# Designing an antibody Fv against a helix-turn-helix regulator

Our target is a helix-turn-helix transcriptional regulator from Lactobacillales: MYKYLTEVNFEKNSLEYKNILVKLGKNIKHHRIEQDYSLTDVSVMTDISTSYLSKLENGKAPKPSVYTFLKICIAIKMEPRLLFNKVNLFLL

We start from this Fv, its heavy (H:) and light (L:) chains each numbered sequentially: VH: QVQLQQSGTELVMPGASVKMSCKASGYNILFPLMHWVKQRPGQGLEWIGSIFPVFRAISHNEKFKGKATLTVDESSSTAYMQLSSLTSEDSAVYFCSRTGNDGRAGDYWGQGTSVTVSS VL: DIVLTQSPAILSVSPGERVSFSCRASQNVGKGLHWYQQRTNESPRLIIKYTSELRSGIPSRFSGSGSGTDFTLSINSVESEDIADYYCQQTSTRSYTFGGGTKLELK

The two are predicted to dock like this:
């Protein structure tokens, strides 16, 4: 059912957008911990600060790039599709 | 099946440079983090630096910043470390070490390259 | 930076004895403490990772314990093949720091 498409607000700062970033961040954190990587390990591999990585995992990084997500996936050996686990834009 | 084969013994003069190699087989050299470790005769292990080749992300122990240069050649599946301005303090065995599938522990090690800096 | 202090510098034991190696960190490293074995003229070999996780292929007589700043490697019944230097190593920070090592020898 597509009623969620008409209810989705993807403007900057929207709650719907922020909730999606939280889900992406949780998926990254889960996989990182599962692989025994610390934030420091990921920082060493990606040259992304531990502060920014922490914000990204908590859905607090502003407008993170696809490039940033892909670097992290490569570092923690995460299939990119797993980034979107339990994320459905049409049934938010 | 993962193997790290390092280059042979080096006898060098003070002030020169040396470039040693670590040939990787059994995996894609681009994706695991690789460490370089120094061991002076009769002494312990000292971390030199690390490289994550796919992003060329390099970290150095501050003691080796400017001394050691880390590179990787994907086409030959070989990592390199160059040491510059050699002194007697640089006489040691140098190891390459690759992480496992998790964390940063050195799960695979090369056999070491011995460097002797003659006076 | 984090300093890892291993004690004692030398352990002399008879075959079959239990032995323990100590590693003390100058700061809390959580569980990010690993142990390596290095026999004479060989490369280091990872034996325990993350305090207590035995690497595949390492005999079950080896075990690790501890947390934070105080860590122990134990061999329940020393065999002659266990004669080596043992190093602890931490990866809780950007630095890849090793302890000074403990030499295990037969008496």
């Amino acid at each position: 059912m597509y009623k969620y498409l008409t209810e989705v607000n993807f403007e900057k700062n929207s709650l719907e957008y922020k909730n999606i970033l939280v889900k992406l961040g949780k998926n990254i954190k889960h996989h990182r911990i599962e692989q025994d990587y610390s934030l420091t390990d990921v920082s060493v591999m990606t040259d992304i600060s531990t502060s920014y990585l922490s914000k990204l995992e908590n859905g607090k990084a502003p407008k993170p790039s696809v490039y940033t997500f892909l670097k992290i996936c490569i570092a923690i050996k995460m299939e990119p599709r797993l980034l979107f686990n339990k994320v459905n834009l049409f049934l938010l | 099946q993962v193997q790290l084969q390092q280059s042979g013994t080096e006898l060098v003069m003070p002030g020169a440079s040396v470039k040693m190699s670590c040939k990787a087989s059994g995996y894609n050299i681009l994706f695991p983090l690789m460490h370089w470790v120094k061991q002076r005769p009769g002494q312990g292990l000292e971390w030199i630096g690390s490289i994550f080749p796919v992003f060329r992300a390099i970290s150095h122990n501050e003691k080796f910043k400017g001394k050691a240069t880390l590179t990787v050649d994907e086409s030959s599946s070989t990592a390199y470390m160059q040491l510059s301005s050699l002194t007697s303090e640089d006489s040691a065995v140098y190891f390459c070490s690759r992480t496992g599938n998790d964390g940063r522990a050195g799960d695979y090690w090369g056999q070491g390259t011995s460097v002797t800096v003659s006076s | 930076d984090i300093v890892l202090t291993q004690s004692p510098a030398i352990l002399s034991v008879s075959p079959g004895e239990r032995v323990s190696f100590s590693c003390r960190a100058s700061q809390n490293v959580g569980k990010g403490l690993h142990w390596y074995q290095q026999r004479t003229n060989e490369s280091p070999r990872l034996i325990i990772k993350y305090t207590s996780e035995l690497r595949s292929g390492i005999p079950s007589r080896f075990s690790g314990s501890g947390s934070g700043t105080d860590f122990t490697l134990s061999i329940n019944s020393v065999e002659s093949e266990d004669i080596a230097d043992y190093y602890c190593q931490q990866t809780s920070t950007r630095s890849y720091t090793f302890g000074g090592g403990t030499k295990l020898e037969l008496k």

Every structure here is computed rather than measured, so take each effect on binding as a prediction.

## 1. H:F52Y/H:N101G

Let's begin with H:F52, which rests against target M45, I74 and A75, and H:N101, which grazes target Q35, Y37 and K77. In the prediction, this variant seems to bind far less strongly than the parent sequence, our best design at any given point. No reliable pose emerges. Perhaps the added hydroxyl suits that nonpolar patch poorly, though glycine could also loosen CDR-H3.

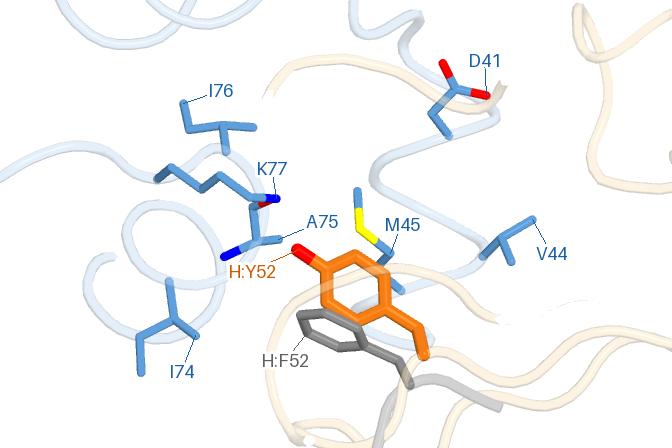
H:F52Y is overlaid on the parent pose near target M45, I74 and A75, with the old side chain gray, the new one orange and target residues blue. Dashes in these pictures mark polar contacts in a single prediction; only those that persist from model to model count as bonds in the text.

## 2. H:F55I/L:E53I

H:F55 lies against target T46, K71 and I74, while L:E53 sits near a like charge, target D36. The pair makes predicted binding much weaker. Without a trustworthy pose, we have no contacts to explain it. Removing a repulsion ought to help, so I tentatively suspect isoleucine's branched shape.

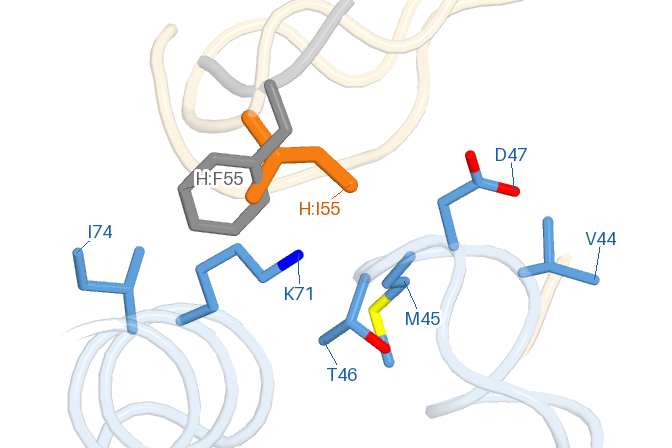
H:F55I appears beside target T46, K71 and I74.

## 3. H:F52Y/H:D102Y

H:F52 covers target M45, I74 and A75; H:D102 touches target Q35, close to the acidic D36. Where both become tyrosine, computed affinity drops steeply, and the binder cannot be placed with confidence. H:F52Y is again a suspect, but we haven't seen it alone.

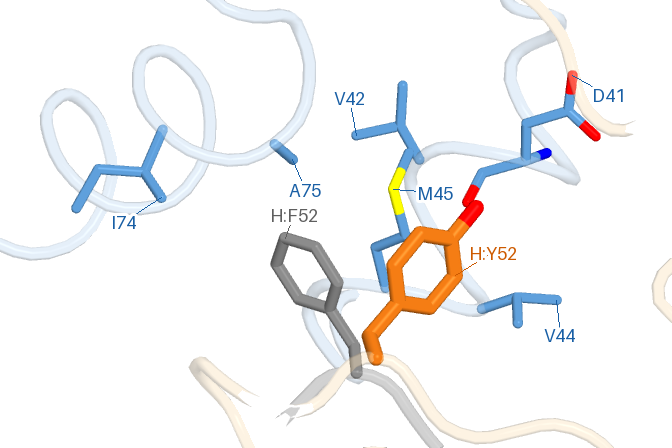
H:F52Y is overlaid on the parent pose by target M45, I74 and A75.

## 4. H:F55L/L:T93A

We return to H:F55, on target T46, K71 and I74, and add L:T93, which brushes target T40. For the modeled complex, this is an affinity-enhancing change, and it becomes the parent sequence. Both new residues keep those contacts, and H:V54 now reaches target I74. Leucine may let the loop settle closer while staying hydrophobic, although either replacement could be responsible.

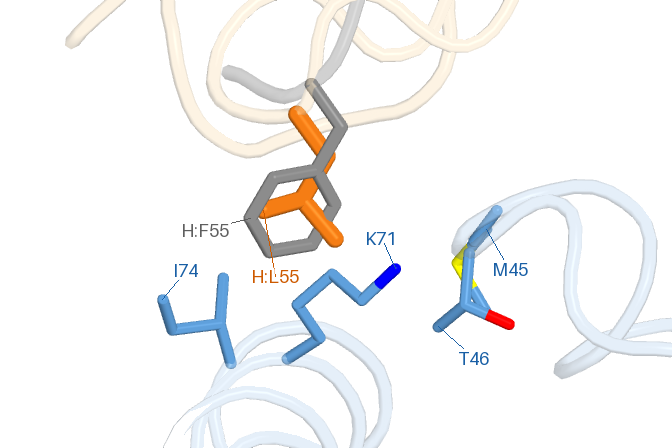
H:F55L is shown with target T46, K71 and I74.

## 5. H:F31Y/H:L33G/H:L55F

In this parent, H:F31 has no lasting contact, H:L33 leans on target V44, and H:L55 meets target T46, K71 and I74. It seems from the modeling that the variant binds far less strongly than the parent sequence. There is no dependable pose to inspect. One plausible cost is that glycine leaves no side chain to cover target V44.

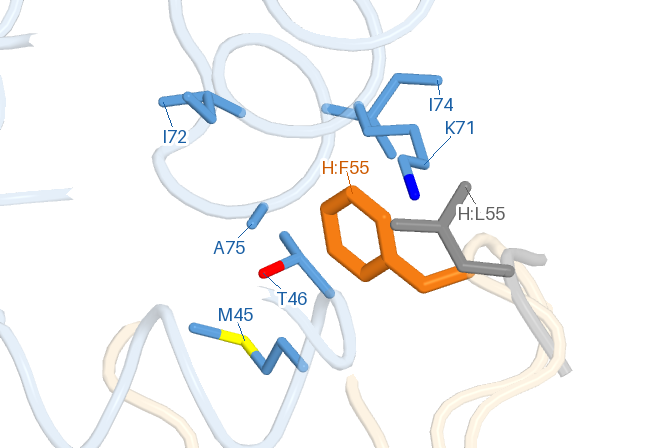
H:L55F is overlaid on the parent pose near target T46, K71 and I74.

## 6. H:F31E/H:R104T

H:F31 has no steady partner, whereas H:R104 lies against target D41 and forms a salt bridge with it. These replacements make expected binding much weaker, leaving the pose uncertain. Together they remove a positive charge and add a negative one, probably a poor match for a site bearing target D36 and D41.

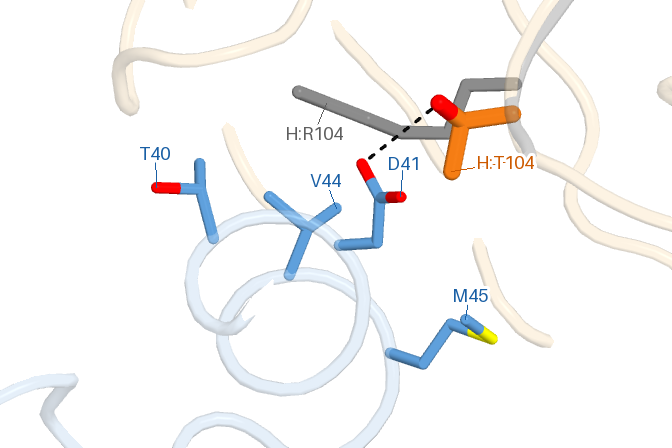
H:R104T appears with target D41 and V44.

## 7. H:L55E/H:D102N

Next come H:L55, against target T46, K71 and I74, and H:D102, near the like charge of target D36. Where these replacements are made, predicted affinity falls sharply. No convincing pose results. You might expect glutamate to pair with target K71, but burying a charge beside target I74 may cost more than that pairing returns.

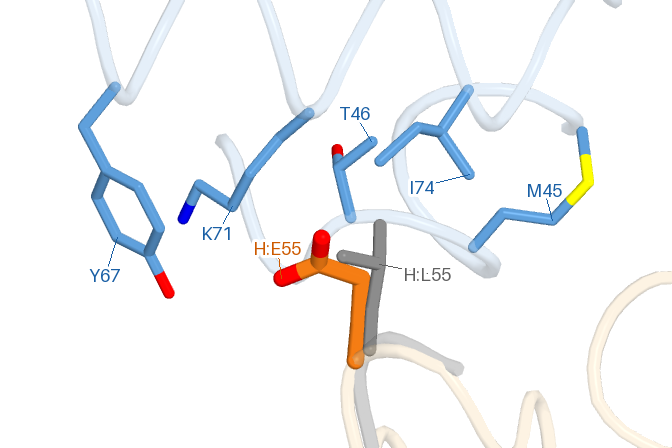
H:L55E is overlaid on the parent pose by target T46, K71 and I74.

## 8. H:L33E/H:L55F/H:R56S

H:L33 touches target V44, H:L55 covers target T46, K71 and I74, and H:R56 has no regular contact. For the computed complex, this is an affinity-reducing change. The binder shifts: H:E33 meets target M45, while H:F55 keeps the leucine's partners. Hydrogen bonds form to target K77 and Q35, but those to target Y37 and S43 disappear. An acid among nonpolar side chains may be the liability.

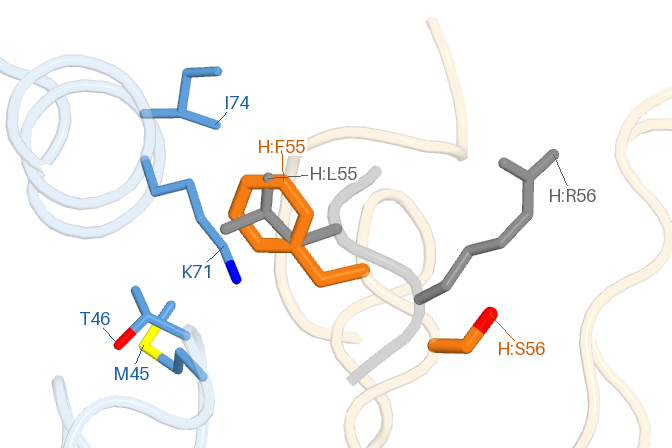
H:L55F/H:R56S is shown near target T46, K71 and I74.

## 9. H:R104L/L:Y96W

H:R104 holds the salt bridge to target D41, and L:Y96 only skims target V44. The variant seems, by prediction, to bind less strongly than the parent sequence. H:L104 nestles against target Y37, D41 and M45, L:W96 finds no stable contact, and H:L33 leaves target V44. The new packing, even with added contacts to target Q35, apparently cannot repay the lost charge pair.

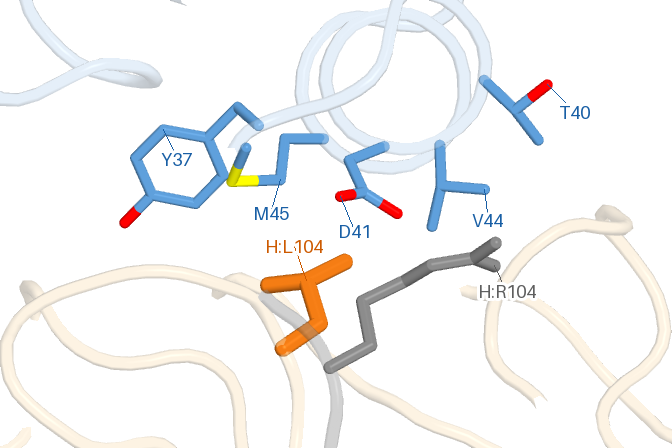
H:R104L sits among target Y37, D41 and M45.

## 10. H:V54L/H:D102N/L:T91N

H:V54 touches target I74, H:D102 lies near target D36, and L:T91 grazes target D41. The trio makes modeled binding weaker. H:L54 stays on target I74, H:N102 brushes target Q35, and L:N91 hydrogen-bonds to target S38 and T40. The pose moves, and L:K49 gains a salt bridge to target D36 as H:R104 loses its own to target D41, possibly a poor trade.

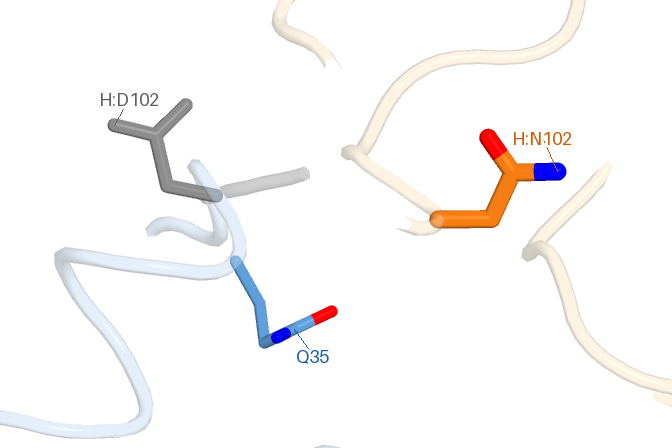
H:D102N appears by target Q35, with the old binder overlaid on the new pose.

## 11. H:P32H/H:A57T

H:P32 makes no consistent contact, and H:A57 rests on target M45. Where both are replaced, predicted affinity climbs, so we carry this variant forward. H:T57 hydrogen-bonds to the backbone of target M45 and touches target M45 and D47, plausibly because threonine offers both a hydroxyl and a methyl. H:H32 has no steady partner, but neighboring H:F31 gains a backbone hydrogen bond to target K77, so removing proline may matter too.

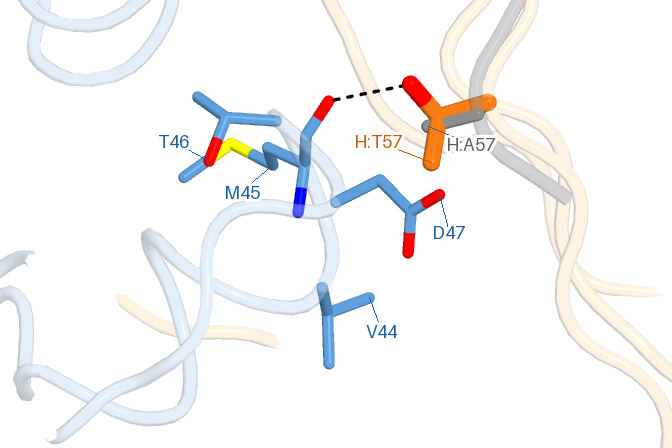
H:A57T is shown with target M45, T46 and D47.

## 12. H:D102G/L:R94L/L:Y96L

H:D102 still sits near target D36. L:R94 hydrogen-bonds to target S43, touches V44 and forms a salt bridge with D47, while L:Y96 has no lasting contact. For the modeled complex, this is an affinity-enhancing change, giving us a new parent sequence.

The backbones of H:G102 and H:G103 now hydrogen-bond to target Y37 and D36, respectively, as H:N101 releases target Y37. L:L94 settles on target T40, and L:L96 has no steady contact. Less repulsion and a more pliable loop may outweigh the arginine's lost interactions, but we cannot divide the credit.

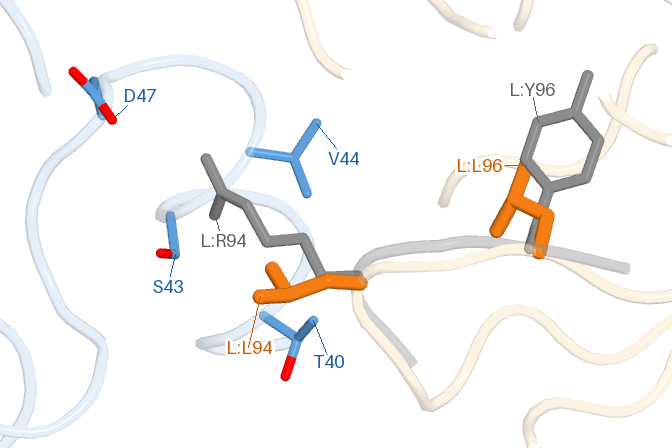
L:R94L/L:Y96L appears near target T40, S43, V44 and D47.

## 13. H:G100Y/H:R104T

H:G100 just reaches target Y37; H:R104 lies across target D41 and V44, making its salt bridge. The variant seems in the modeling to bind far less strongly than the parent sequence. H:T104 keeps both neighbors and hydrogen-bonds to target D41, H:Y100 finds no firm partner, and H:G103 loses its bond to target D36. Neutral hydrogen bonds may be no substitute for the charge.

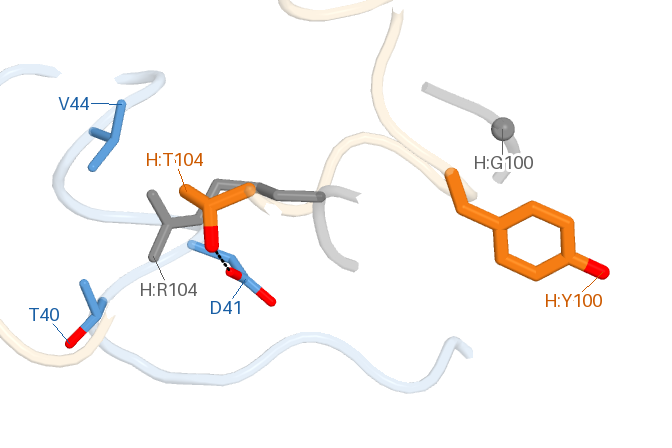
H:G100Y/H:R104T is shown with target T40, D41 and V44.

## 14. H:L30I/H:R104T

Now H:R104, the partner of target D41, changes alongside H:L30, which has no steady contact. This makes predicted binding much weaker. H:T104 again hydrogen-bonds to target D41, H:G102 loses its bond to target Y37, and H:I30 stays uninvolved. With so conservative a companion replacement, the missing salt bridge is the likeliest cause, despite a new one between L:K49 and target D36.

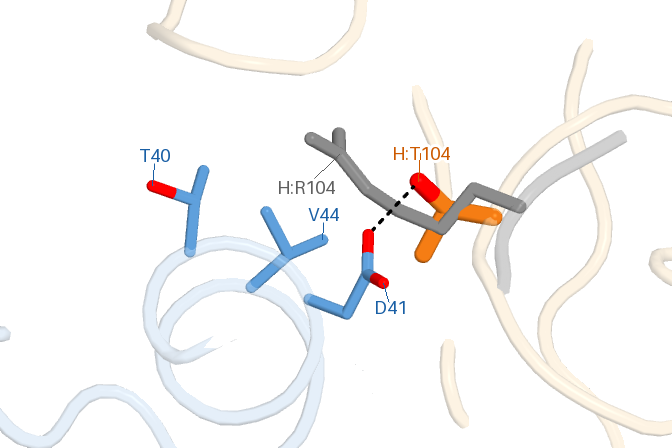
H:R104T appears beside target T40, D41 and V44.

## 15. H:V54L/H:G100Y

H:V54 contacts target I74, and H:G100 lightly touches target Y37. Where both are enlarged, computed affinity plunges. The new residues keep those contacts, but H:F31 leaves target I74, and H:G102 and H:G103 lose their backbone bonds to target Y37 and D36. I infer that the extra bulk displaces neighboring residues.

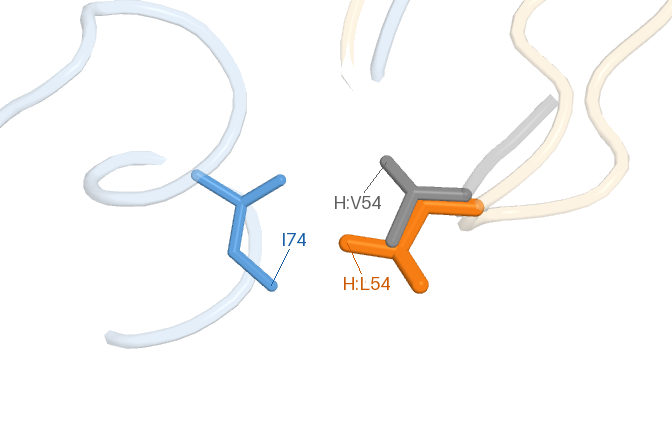
H:V54L is shown against target I74.

## 16. H:R104Y/L:S92Q

H:R104 spans target D41 and V44, while L:S92 brushes target T40. For the predicted complex, this is a strongly affinity-reducing change. H:Y104 retains only target V44. L:Q92 gains a backbone hydrogen bond to target T40, but L:L94 loses its hold there. Although L:Y50 now hydrogen-bonds to target D41, that acid again appears to prefer a positive partner.

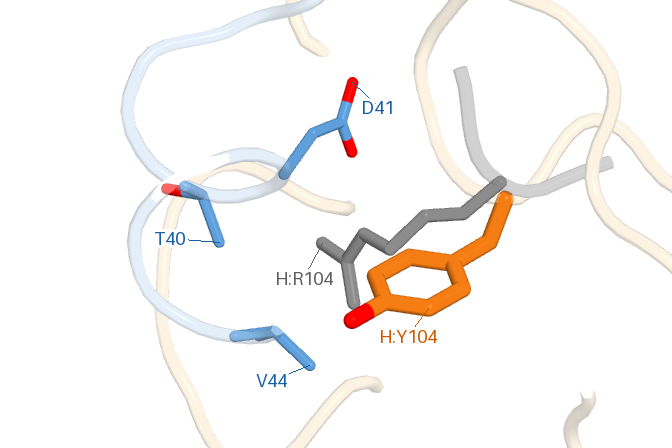
H:R104Y sits near target T40, D41 and V44.

## 17. H:F31Y/H:F52I

H:F31 touches target I74 and makes a backbone hydrogen bond to target K77; H:F52 covers target M45, I74 and A75. By prediction, the variant seems to bind far less strongly than the parent sequence. H:Y31 keeps only the hydrogen bond, and H:I52 reaches only target M45. H:L33, H:V54 and H:T57 also lose packing, suggesting that isoleucine cannot support this cluster as a broad ring does.

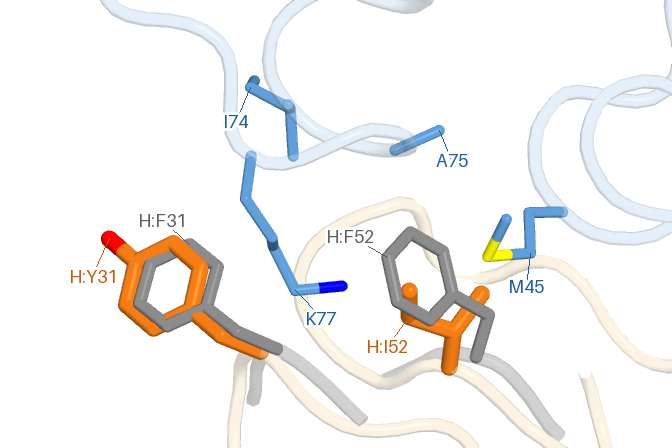
H:F31Y/H:F52I appears with target M45, I74, A75 and K77.

## What this target wants

Our best design is variant 12, predicted to bind far more strongly than the start, with a confidently modeled interface. It carries H:P32H/H:F55L/H:A57T/H:D102G/L:T93A/L:R94L/L:Y96L.

Here is its sequence: VH: QVQLQQSGTELVMPGASVKMSCKASGYNILFHLMHWVKQRPGQGLEWIGSIFPVLRTISHNEKFKGKATLTVDESSSTAYMQLSSLTSEDSAVYFCSRTGNGGRAGDYWGQGTSVTVSS VL: DIVLTQSPAILSVSPGERVSFSCRASQNVGKGLHWYQQRTNESPRLIIKYTSELRSGIPSRFSGSGSGTDFTLSINSVESEDIADYYCQQTSALSLTFGGGTKLELK

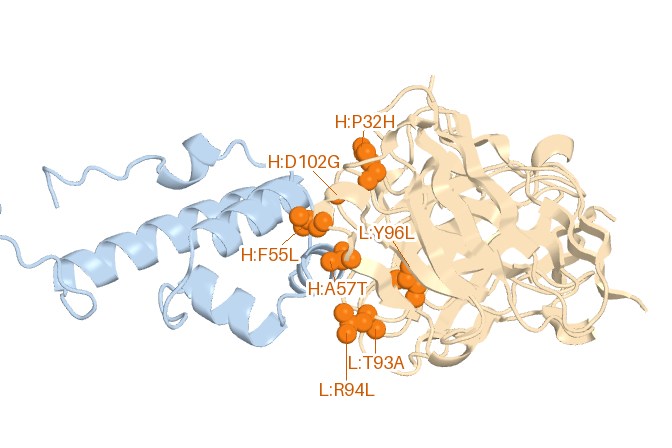
The whole final complex shows the target in pale blue, the binder in pale orange and side chains that differ from the start as orange spheres.

So what do the predictions favor? First, a well-fitted hydrophobic cover for target V44, M45, I74 and A75: phenylalanines at H:31 and H:52, leucines at H:33 and H:55, and valine at H:54. At its edge, threonine at H:57 adds a hydrogen bond to the target backbone.

Second, they favor arginine at H:104, paired with target D41; every variant without it fares worse. Nearby, glycines at H:102 and H:103 offer their backbones to target Y37 and D36. The light chain contributes L:Y50, bonded to the backbone of target D36, and L:L94 on target T40.

Finally, they argue against acids in the hydrophobic cluster, tyrosine or isoleucine at H:52, and extra bulk at H:54 or H:100. Because these replacements always come in combinations, each preference remains an inference about predicted binding.